Fitting a helical minibinder to a bacterial methyltransferase domain

A tryptophan sits on a helix of this target, a bacterial methyltransferase domain-containing protein, with a tyrosine one turn away. Together with nearby aliphatic side chains, they form a hydrophobic patch in a site that extends across several loops. The binder was an 82-residue helical miniprotein.

Target sequence: MKSENEILNRIYNLSGDPEETRDAYKDWAENYDDDTVEGMGYVAPAVASDKLRALLPDTSIRILDAGCGTGLAGVELNKRGYQNVDGMDLSPDMLTVARRKEVYDDLREADMTETLDYPDNAYDAIICVGAFTHAHVGPKGFDELVRITRPGGGIVATVHEDVWDEDKYADYLKKLEASGKAKIREADEADYHVHKCRLVVLEPV

Starting binder: MSLVEEAAEFVKENKGDPLKIHLALVLTFKQIAEKKGIKDPEIKSEFQYLADQFFESRMQGDEEGAKKTLKEILELLRKISQ

Predicted complex (target, then binder):
Amino acid sequence: MKSENEILNRIYNLSGDPEETRDAYKDWAENYDDDTVEGMGYVAPAVASDKLRALLPDTSIRILDAGCGTGLAGVELNKRGYQNVDGMDLSPDMLTVARRKEVYDDLREADMTETLDYPDNAYDAIICVGAFTHAHVGPKGFDELVRITRPGGGIVATVHEDVWDEDKYADYLKKLEASGKAKIREADEADYHVHKCRLVVLEPV
Amino acid sequence: MSLVEEAAEFVKENKGDPLKIHLALVLTFKQIAEKKGIKDPEIKSEFQYLADQFFESRMQGDEEGAKKTLKEILELLRKISQ
Repeated sequence: MKSENEILNRIYNLSGDPEETRDAYKDWAENYDDDTVEGMGYVAPAVASDKLRALLPDTSIRILDAGCGTGLAGVELNKRGYQNVDGMDLSPDMLTVARRKEVYDDLREADMTETLDYPDNAYDAIICVGAFTHAHVGPKGFDELVRITRPGGGIVATVHEDVWDEDKYADYLKKLEASGKAKIREADEADYHVHKCRLVVLEPV
Repeated sequence: MSLVEEAAEFVKENKGDPLKIHLALVLTFKQIAEKKGIKDPEIKSEFQYLADQFFESRMQGDEEGAKKTLKEILELLRKISQ
């Protein structure tokens, strides 16, 4: 497993301890977030950020990037002038990458399948890109997103095309609306790089 | 073996450690960019997006997305190498 490439050999020599790998990433990866230029055309983080801006154009609002992954949505929000953005993800490895983006006020480990450690109405808006997939989070994840978003605020989320029908997202969102907890503003098809998704826009009531 | 070919072999050999793969791809890109004098911020942004999407796909078990994104990464690295 040795490479003649000196850089790859340094990585091969890591022990396999996840914290050692995260520390190596912090030390060895030069920061490429110095360049804030838009890279890809119609991609879900950019599309979701445009939707949020159309809904809530006041850039001083407080936003949670729920299931932030590597922080791509945070970058797109920052480009659009939003500077009060927190992030959360289940994976410490994801957060290691997201932190290098330098667009978040706070990043924390959290599981969207559990009660989130945020107060009711903590945020004006939530962006949630790439979290509603086959992995762990089902349509019930919207319950907590609605709870922590202020009435009259906004939730912009993507739902992977494969789970939309399989996990009955449309029915669940209609129940949320019928219960008076949120209004469904949109649930249209959109592109997500290598697949399609549903772009869901909710307004908590 | 070229830097790109070595990076591709690293990805194959380390499928169980997505963060190591992400680090390897990032450092390979920076090495090529330095050697070739790549300064175009659009190229840097495209690489960042692709590398992050590959990493996220692997963390989420999206093998089809990871495979497609890896192809795009390697094509980009080859283009900037020559």

All structures and binding outcomes here were predicted by computation, and none was measured.

In the starting design, the binder's helix 2 lay against that aromatic pair, target Trp28 and Tyr25. Helix 1 met target Leu8, Ile11 and Tyr12, while helix 3 reached the loops carrying target Met40, Thr70 and His193. Each new design was made from the running best and compared with it.

The first substitution was A7L, in helix 1, where the alanine only grazed target Leu8. The predicted effect on affinity was strongly beneficial, and A7L was carried forward. The leucine also just brushed Leu8, so direct contact does not explain the gain. It may have adjusted how the helices sat, since binder Phe47 now reached target Tyr32 and binder Gln48 hydrogen-bonded to target Asp33.

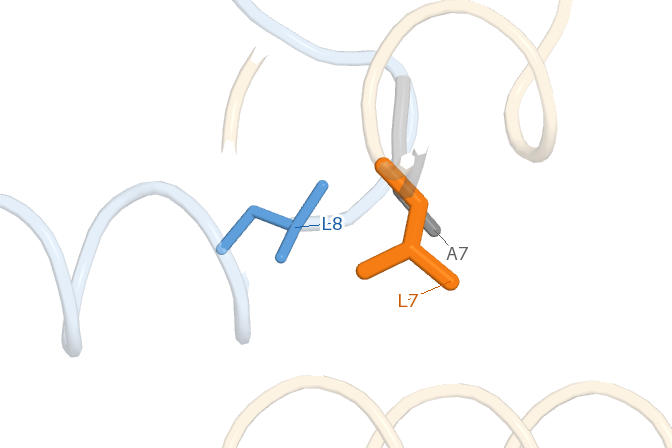
A7L beside target Leu8, with the old side chain in gray, the new one in orange and target residues in blue. Each close-up shows one of several predicted models, with close polar atoms joined by dashes; some don't hold up in repeat predictions, and the text doesn't count them.

T28A replaced a helix 2 threonine that had no lasting contact with the target. The modelled interaction suffered badly. The alanine made no steady contact either, but binder Leu23 lost target Ile11, and binder Tyr49 lost its hydrogen bond to target His193. The threonine may support the interface indirectly, through the binder's own fold.

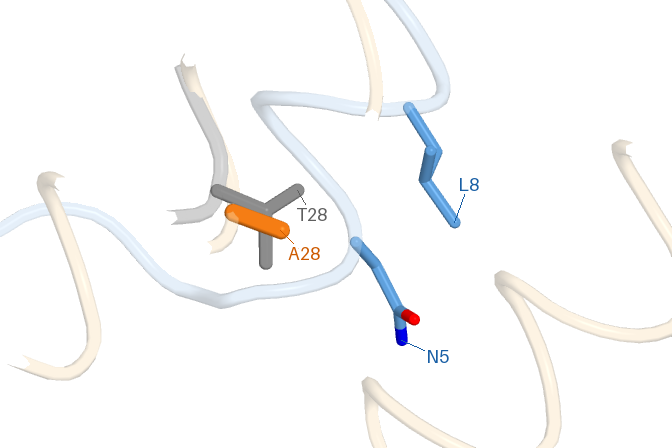
T28A, with target Asn5 and Leu8.

E13W+Q48Y changed two polar residues. Glu13 in helix 1 had hydrogen-bonded to target Tyr12, and Gln48 in helix 3 had bonded to target Asp33 and rested against Lys101. The pair was predicted to destabilize the complex greatly. The tryptophan found no stable partner, and the tyrosine only skimmed target Val37. Trading hydrogen bonds for poorly seated rings probably hurt, though the two effects cannot be separated.

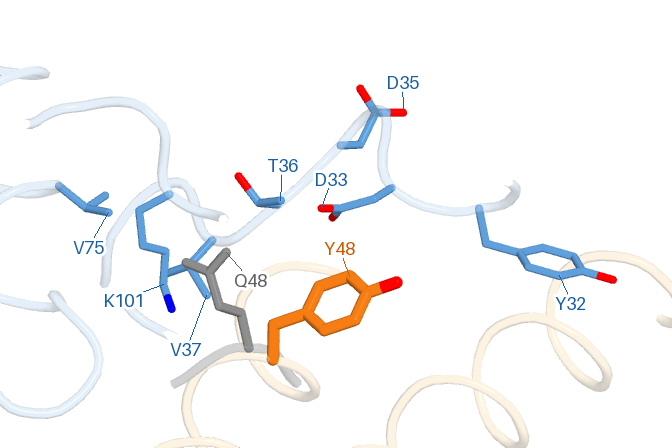
Q48Y, with target residues including Asp33, Val37 and Lys101.

Next came Q31F+E56Y. Gln31 in helix 2 had leaned on target Ile7, while Glu56 in helix 3 had hydrogen-bonded to both the backbone and side chain of target Thr70 and touched Met94. Against the running best, this design likely lost on binding by a wide margin. It could not be placed reliably on the target, leaving its contacts unknown. Disrupting the Thr70 bonds is a plausible cause, but Q31F may have contributed.

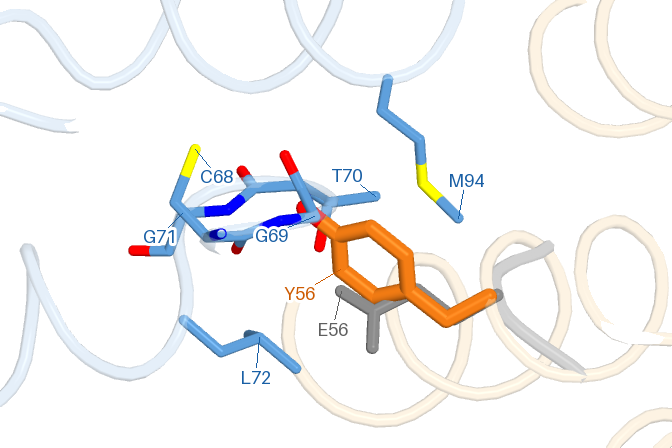
E56Y laid onto the earlier design's pose, near target Thr70, Leu72 and Met94.

L23P altered the middle of helix 2, where the leucine nestled among target Ile11, Ala24, Tyr25 and Trp28. The expected effect on affinity was severely detrimental, and no trustworthy binding arrangement emerged. Proline lacks the backbone hydrogen that a helix uses for bonding, so it probably distorted the helix as well as removing hydrophobic contact.

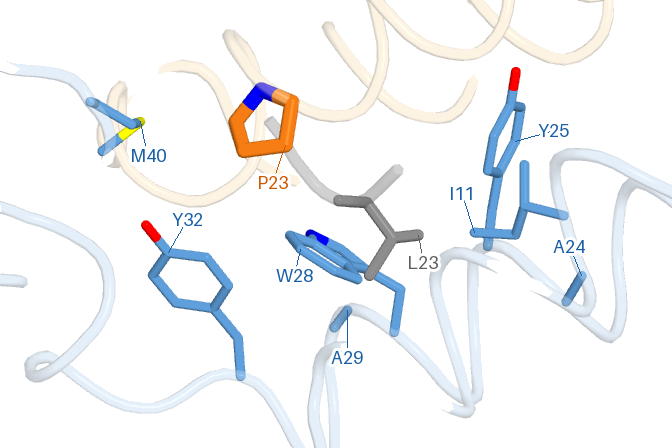
L23P, with target Ile11, Ala24, Tyr25 and Trp28.

One position along, A24F replaced a binder alanine in faint contact with target Leu8 and Ile11. The computed interaction suffered greatly. The phenylalanine did pack against both residues, but binder Glu13 lost its bond to target Tyr12, and binder Phe47 left target Tyr32. The ring may have been too large for the gap, nudging other parts of the interface apart.

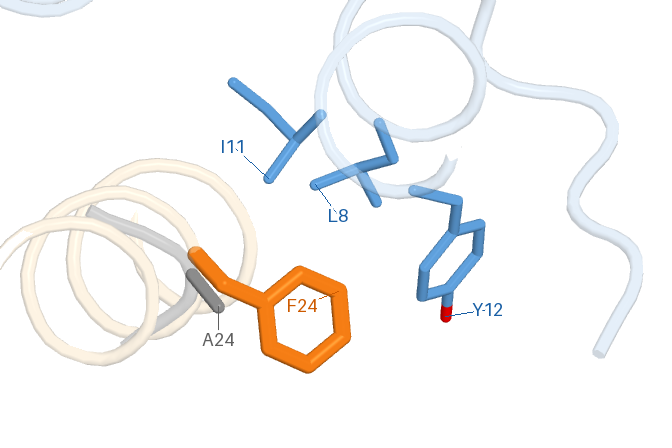
A24F beside target Leu8, Ile11 and Tyr12.

K30Y exchanged a helix 2 lysine that hydrogen-bonded to the backbone of target Glu30 and lay against Tyr32. The predicted outcome was a much less stable complex. The tyrosine kept the Tyr32 contact but not the hydrogen bond, which suggests that packing alone does not satisfy this acidic target loop.

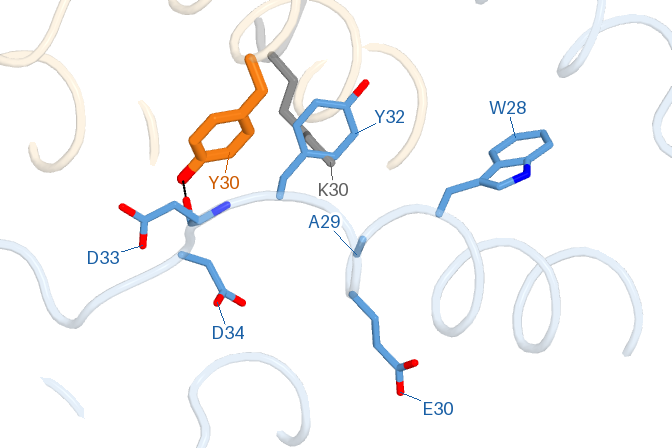
K30Y near target Glu30, Tyr32, Asp33 and Asp34.

In helix 4, G65V added a side chain where glycine had lightly touched target Val194 and His195. It likely lost to the running best on binding. The valine settled against Val194, but binder Asp62 parted from target His195 and binder Lys68 from target His193. A branched side chain may have crowded the approach to this stretch of the target.

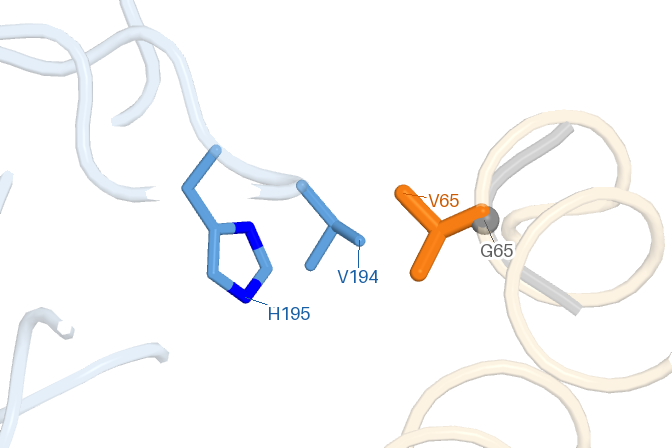
G65V beside target Val194 and His195.

L19F changed a helix 2 leucine surrounded by target Thr21, Arg22, Tyr25 and Asp93. The predicted effect on affinity was highly detrimental. The variant had no dependable placement, so contacts offer no explanation, although a rigid ring may simply not fit the space that leucine filled.

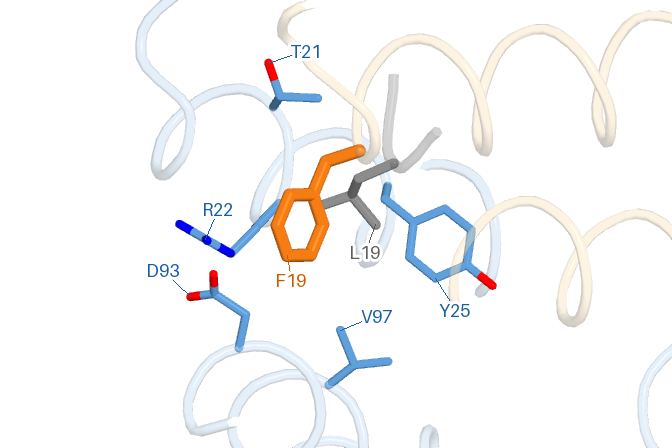
L19F, with target Thr21, Arg22, Tyr25, Asp93 and Val97.

L23I swapped the binder leucine touching target Ile11, Ala24, Tyr25 and Trp28 for its isomer. The modelled interaction suffered heavily. Isoleucine held on to Ile11 and Tyr25 but no longer reached Ala24 or Trp28, probably because it branches closer to the backbone. Taken with L23P, this suggests that the pocket depends on leucine's shape as well as its hydrophobicity.

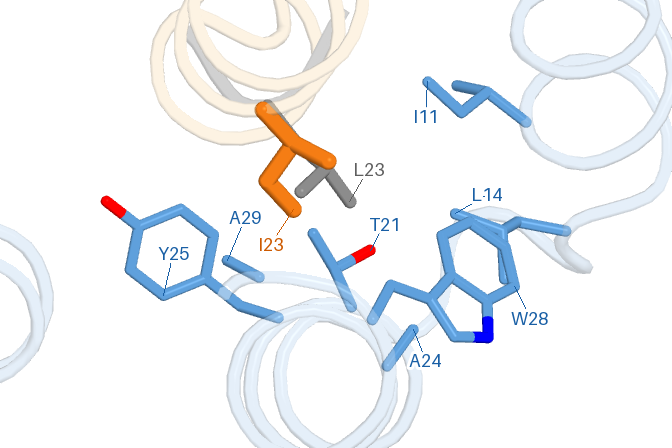
L23I among target Ile11, Ala24, Tyr25 and Trp28.

K30A shortened the binder lysine that met target Tyr32 and the backbone of Glu30. This was computed to destabilize the complex sharply. The alanine made no hydrogen bond and scarcely reached Tyr32. Since neither a ring nor a methyl group could stand in, lysine's long reach and charged tip probably mattered.

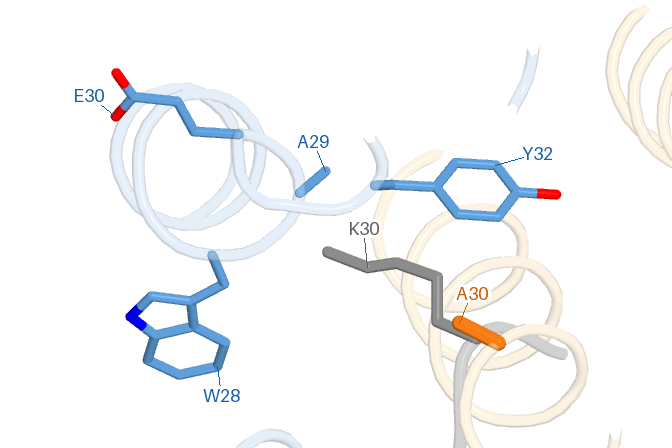
K30A near target Trp28, Ala29, Glu30 and Tyr32.

S57F replaced a helix 3 serine with no consistent target contact. Against the running best, it likely won on binding, and it was carried forward with A7L. The phenylalanine lay against target Tyr192, His193, Val194 and His195, and binder Gln53 moved from Val194 onto Tyr192 and His193. The ring apparently covered an aromatic-rich surface that serine was too short to reach.

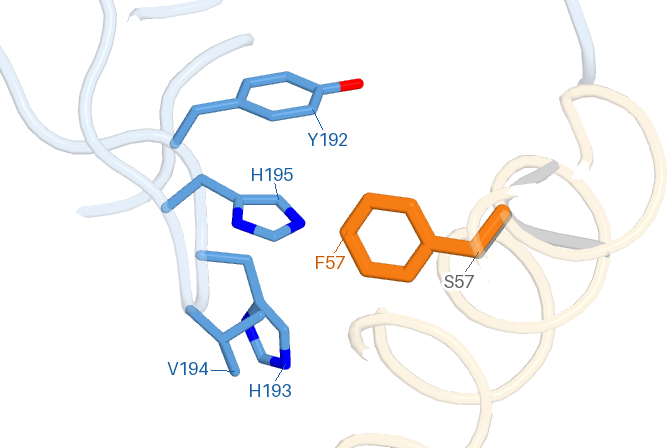
S57F beside target Tyr192, His193, Val194 and His195.

Y49R changed a helix 3 tyrosine that sat against target Met40, Val43, Leu72 and His193 and hydrogen-bonded to the histidine. The expected effect on affinity was strongly detrimental. No convincing bound structure was obtained. Arginine's charge would presumably be costly to bury in this mostly nonpolar pocket.

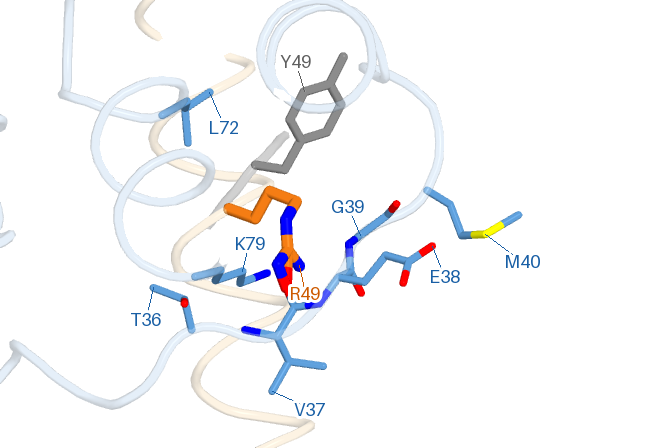
Y49R, with target residues including Met40, Leu72 and Lys79.

K30G+E56Q involved binder Lys30, which now formed a salt bridge with target Glu30, and binder Glu56, still bonded to target Thr70 and touching Met94. The predicted interaction suffered severely, and the binder shifted on the target. Glycine held no steady contact, while the glutamine bonded to the backbone of target Gly67 instead. Losing either polar anchor could account for the result.

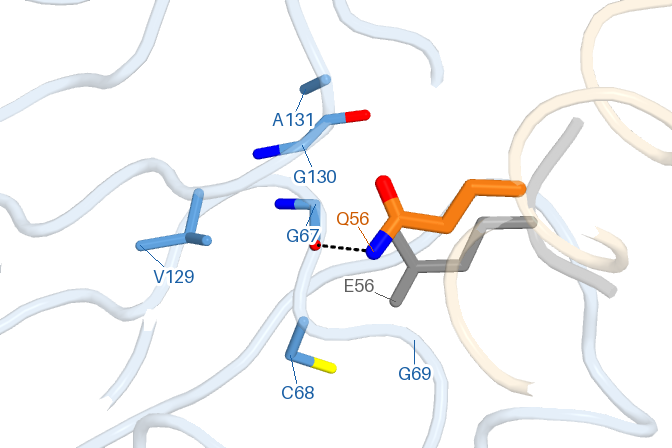
E56Q, with the old binder laid onto the new pose, near target Gly67, Cys68 and Gly69.

S45A+Q48N trimmed two helix 3 residues, the serine then resting on target Val37 and the glutamine on target Tyr32. The pair was predicted to stabilize the complex, and both substitutions were kept. The alanine lightly brushed target Thr36 and Met40, while the asparagine retained Tyr32 and hydrogen-bonded to the backbone of target Asp33. The shorter amide may suit that loop, and alanine generally favors helices, but neither substitution was tested alone.

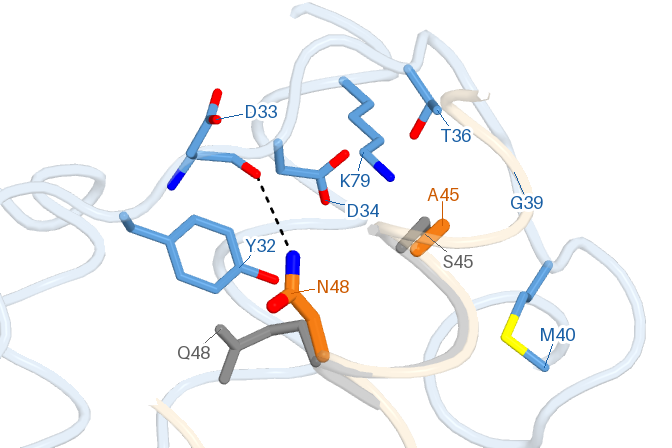
S45A+Q48N near target Tyr32, Asp33, Thr36 and Met40.

The best design overall was A7L+S45A+Q48N+S57F. It was predicted to bind far better than the start, with a confidently modelled interface.

Final binder: MSLVEELAEFVKENKGDPLKIHLALVLTFKQIAEKKGIKDPEIKAEFNYLADQFFEFRMQGDEEGAKKTLKEILELLRKISQ

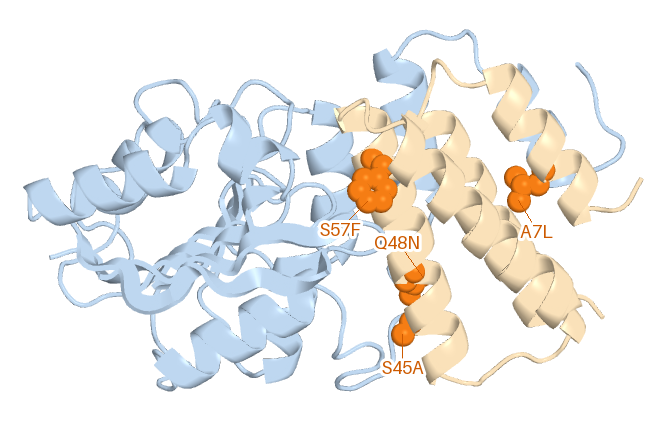
The final complex, with the target in pale blue, the binder in pale orange and side chains that differ from the start as orange spheres.

For this target, the predictions favor closely fitted hydrophobic side chains. On the binder, that means leucine at 19 and 23 for the helix bearing target Tyr25 and Trp28, tyrosine at 49 for the pocket around target Met40 and Leu72, and phenylalanine at 57 for target Tyr192, His193 and His195. Leucine is preferred over alanine at binder position 7, perhaps indirectly. Binder Phe10 and Phe55 also cover target surface, though neither was varied.

The favored polar contacts are binder Lys30 with target Glu30 and, on the weaker evidence of paired substitutions, binder Glu56 with target Thr70 and binder Asn48, accompanied by Ala45, with the backbone of target Asp33. The predictions argue against proline or isoleucine at binder position 23, phenylalanine at 19 or 24, arginine at 49, valine at 65, and replacing Lys30 or trimming Thr28. Extra bulk appears useful only where there is room for it.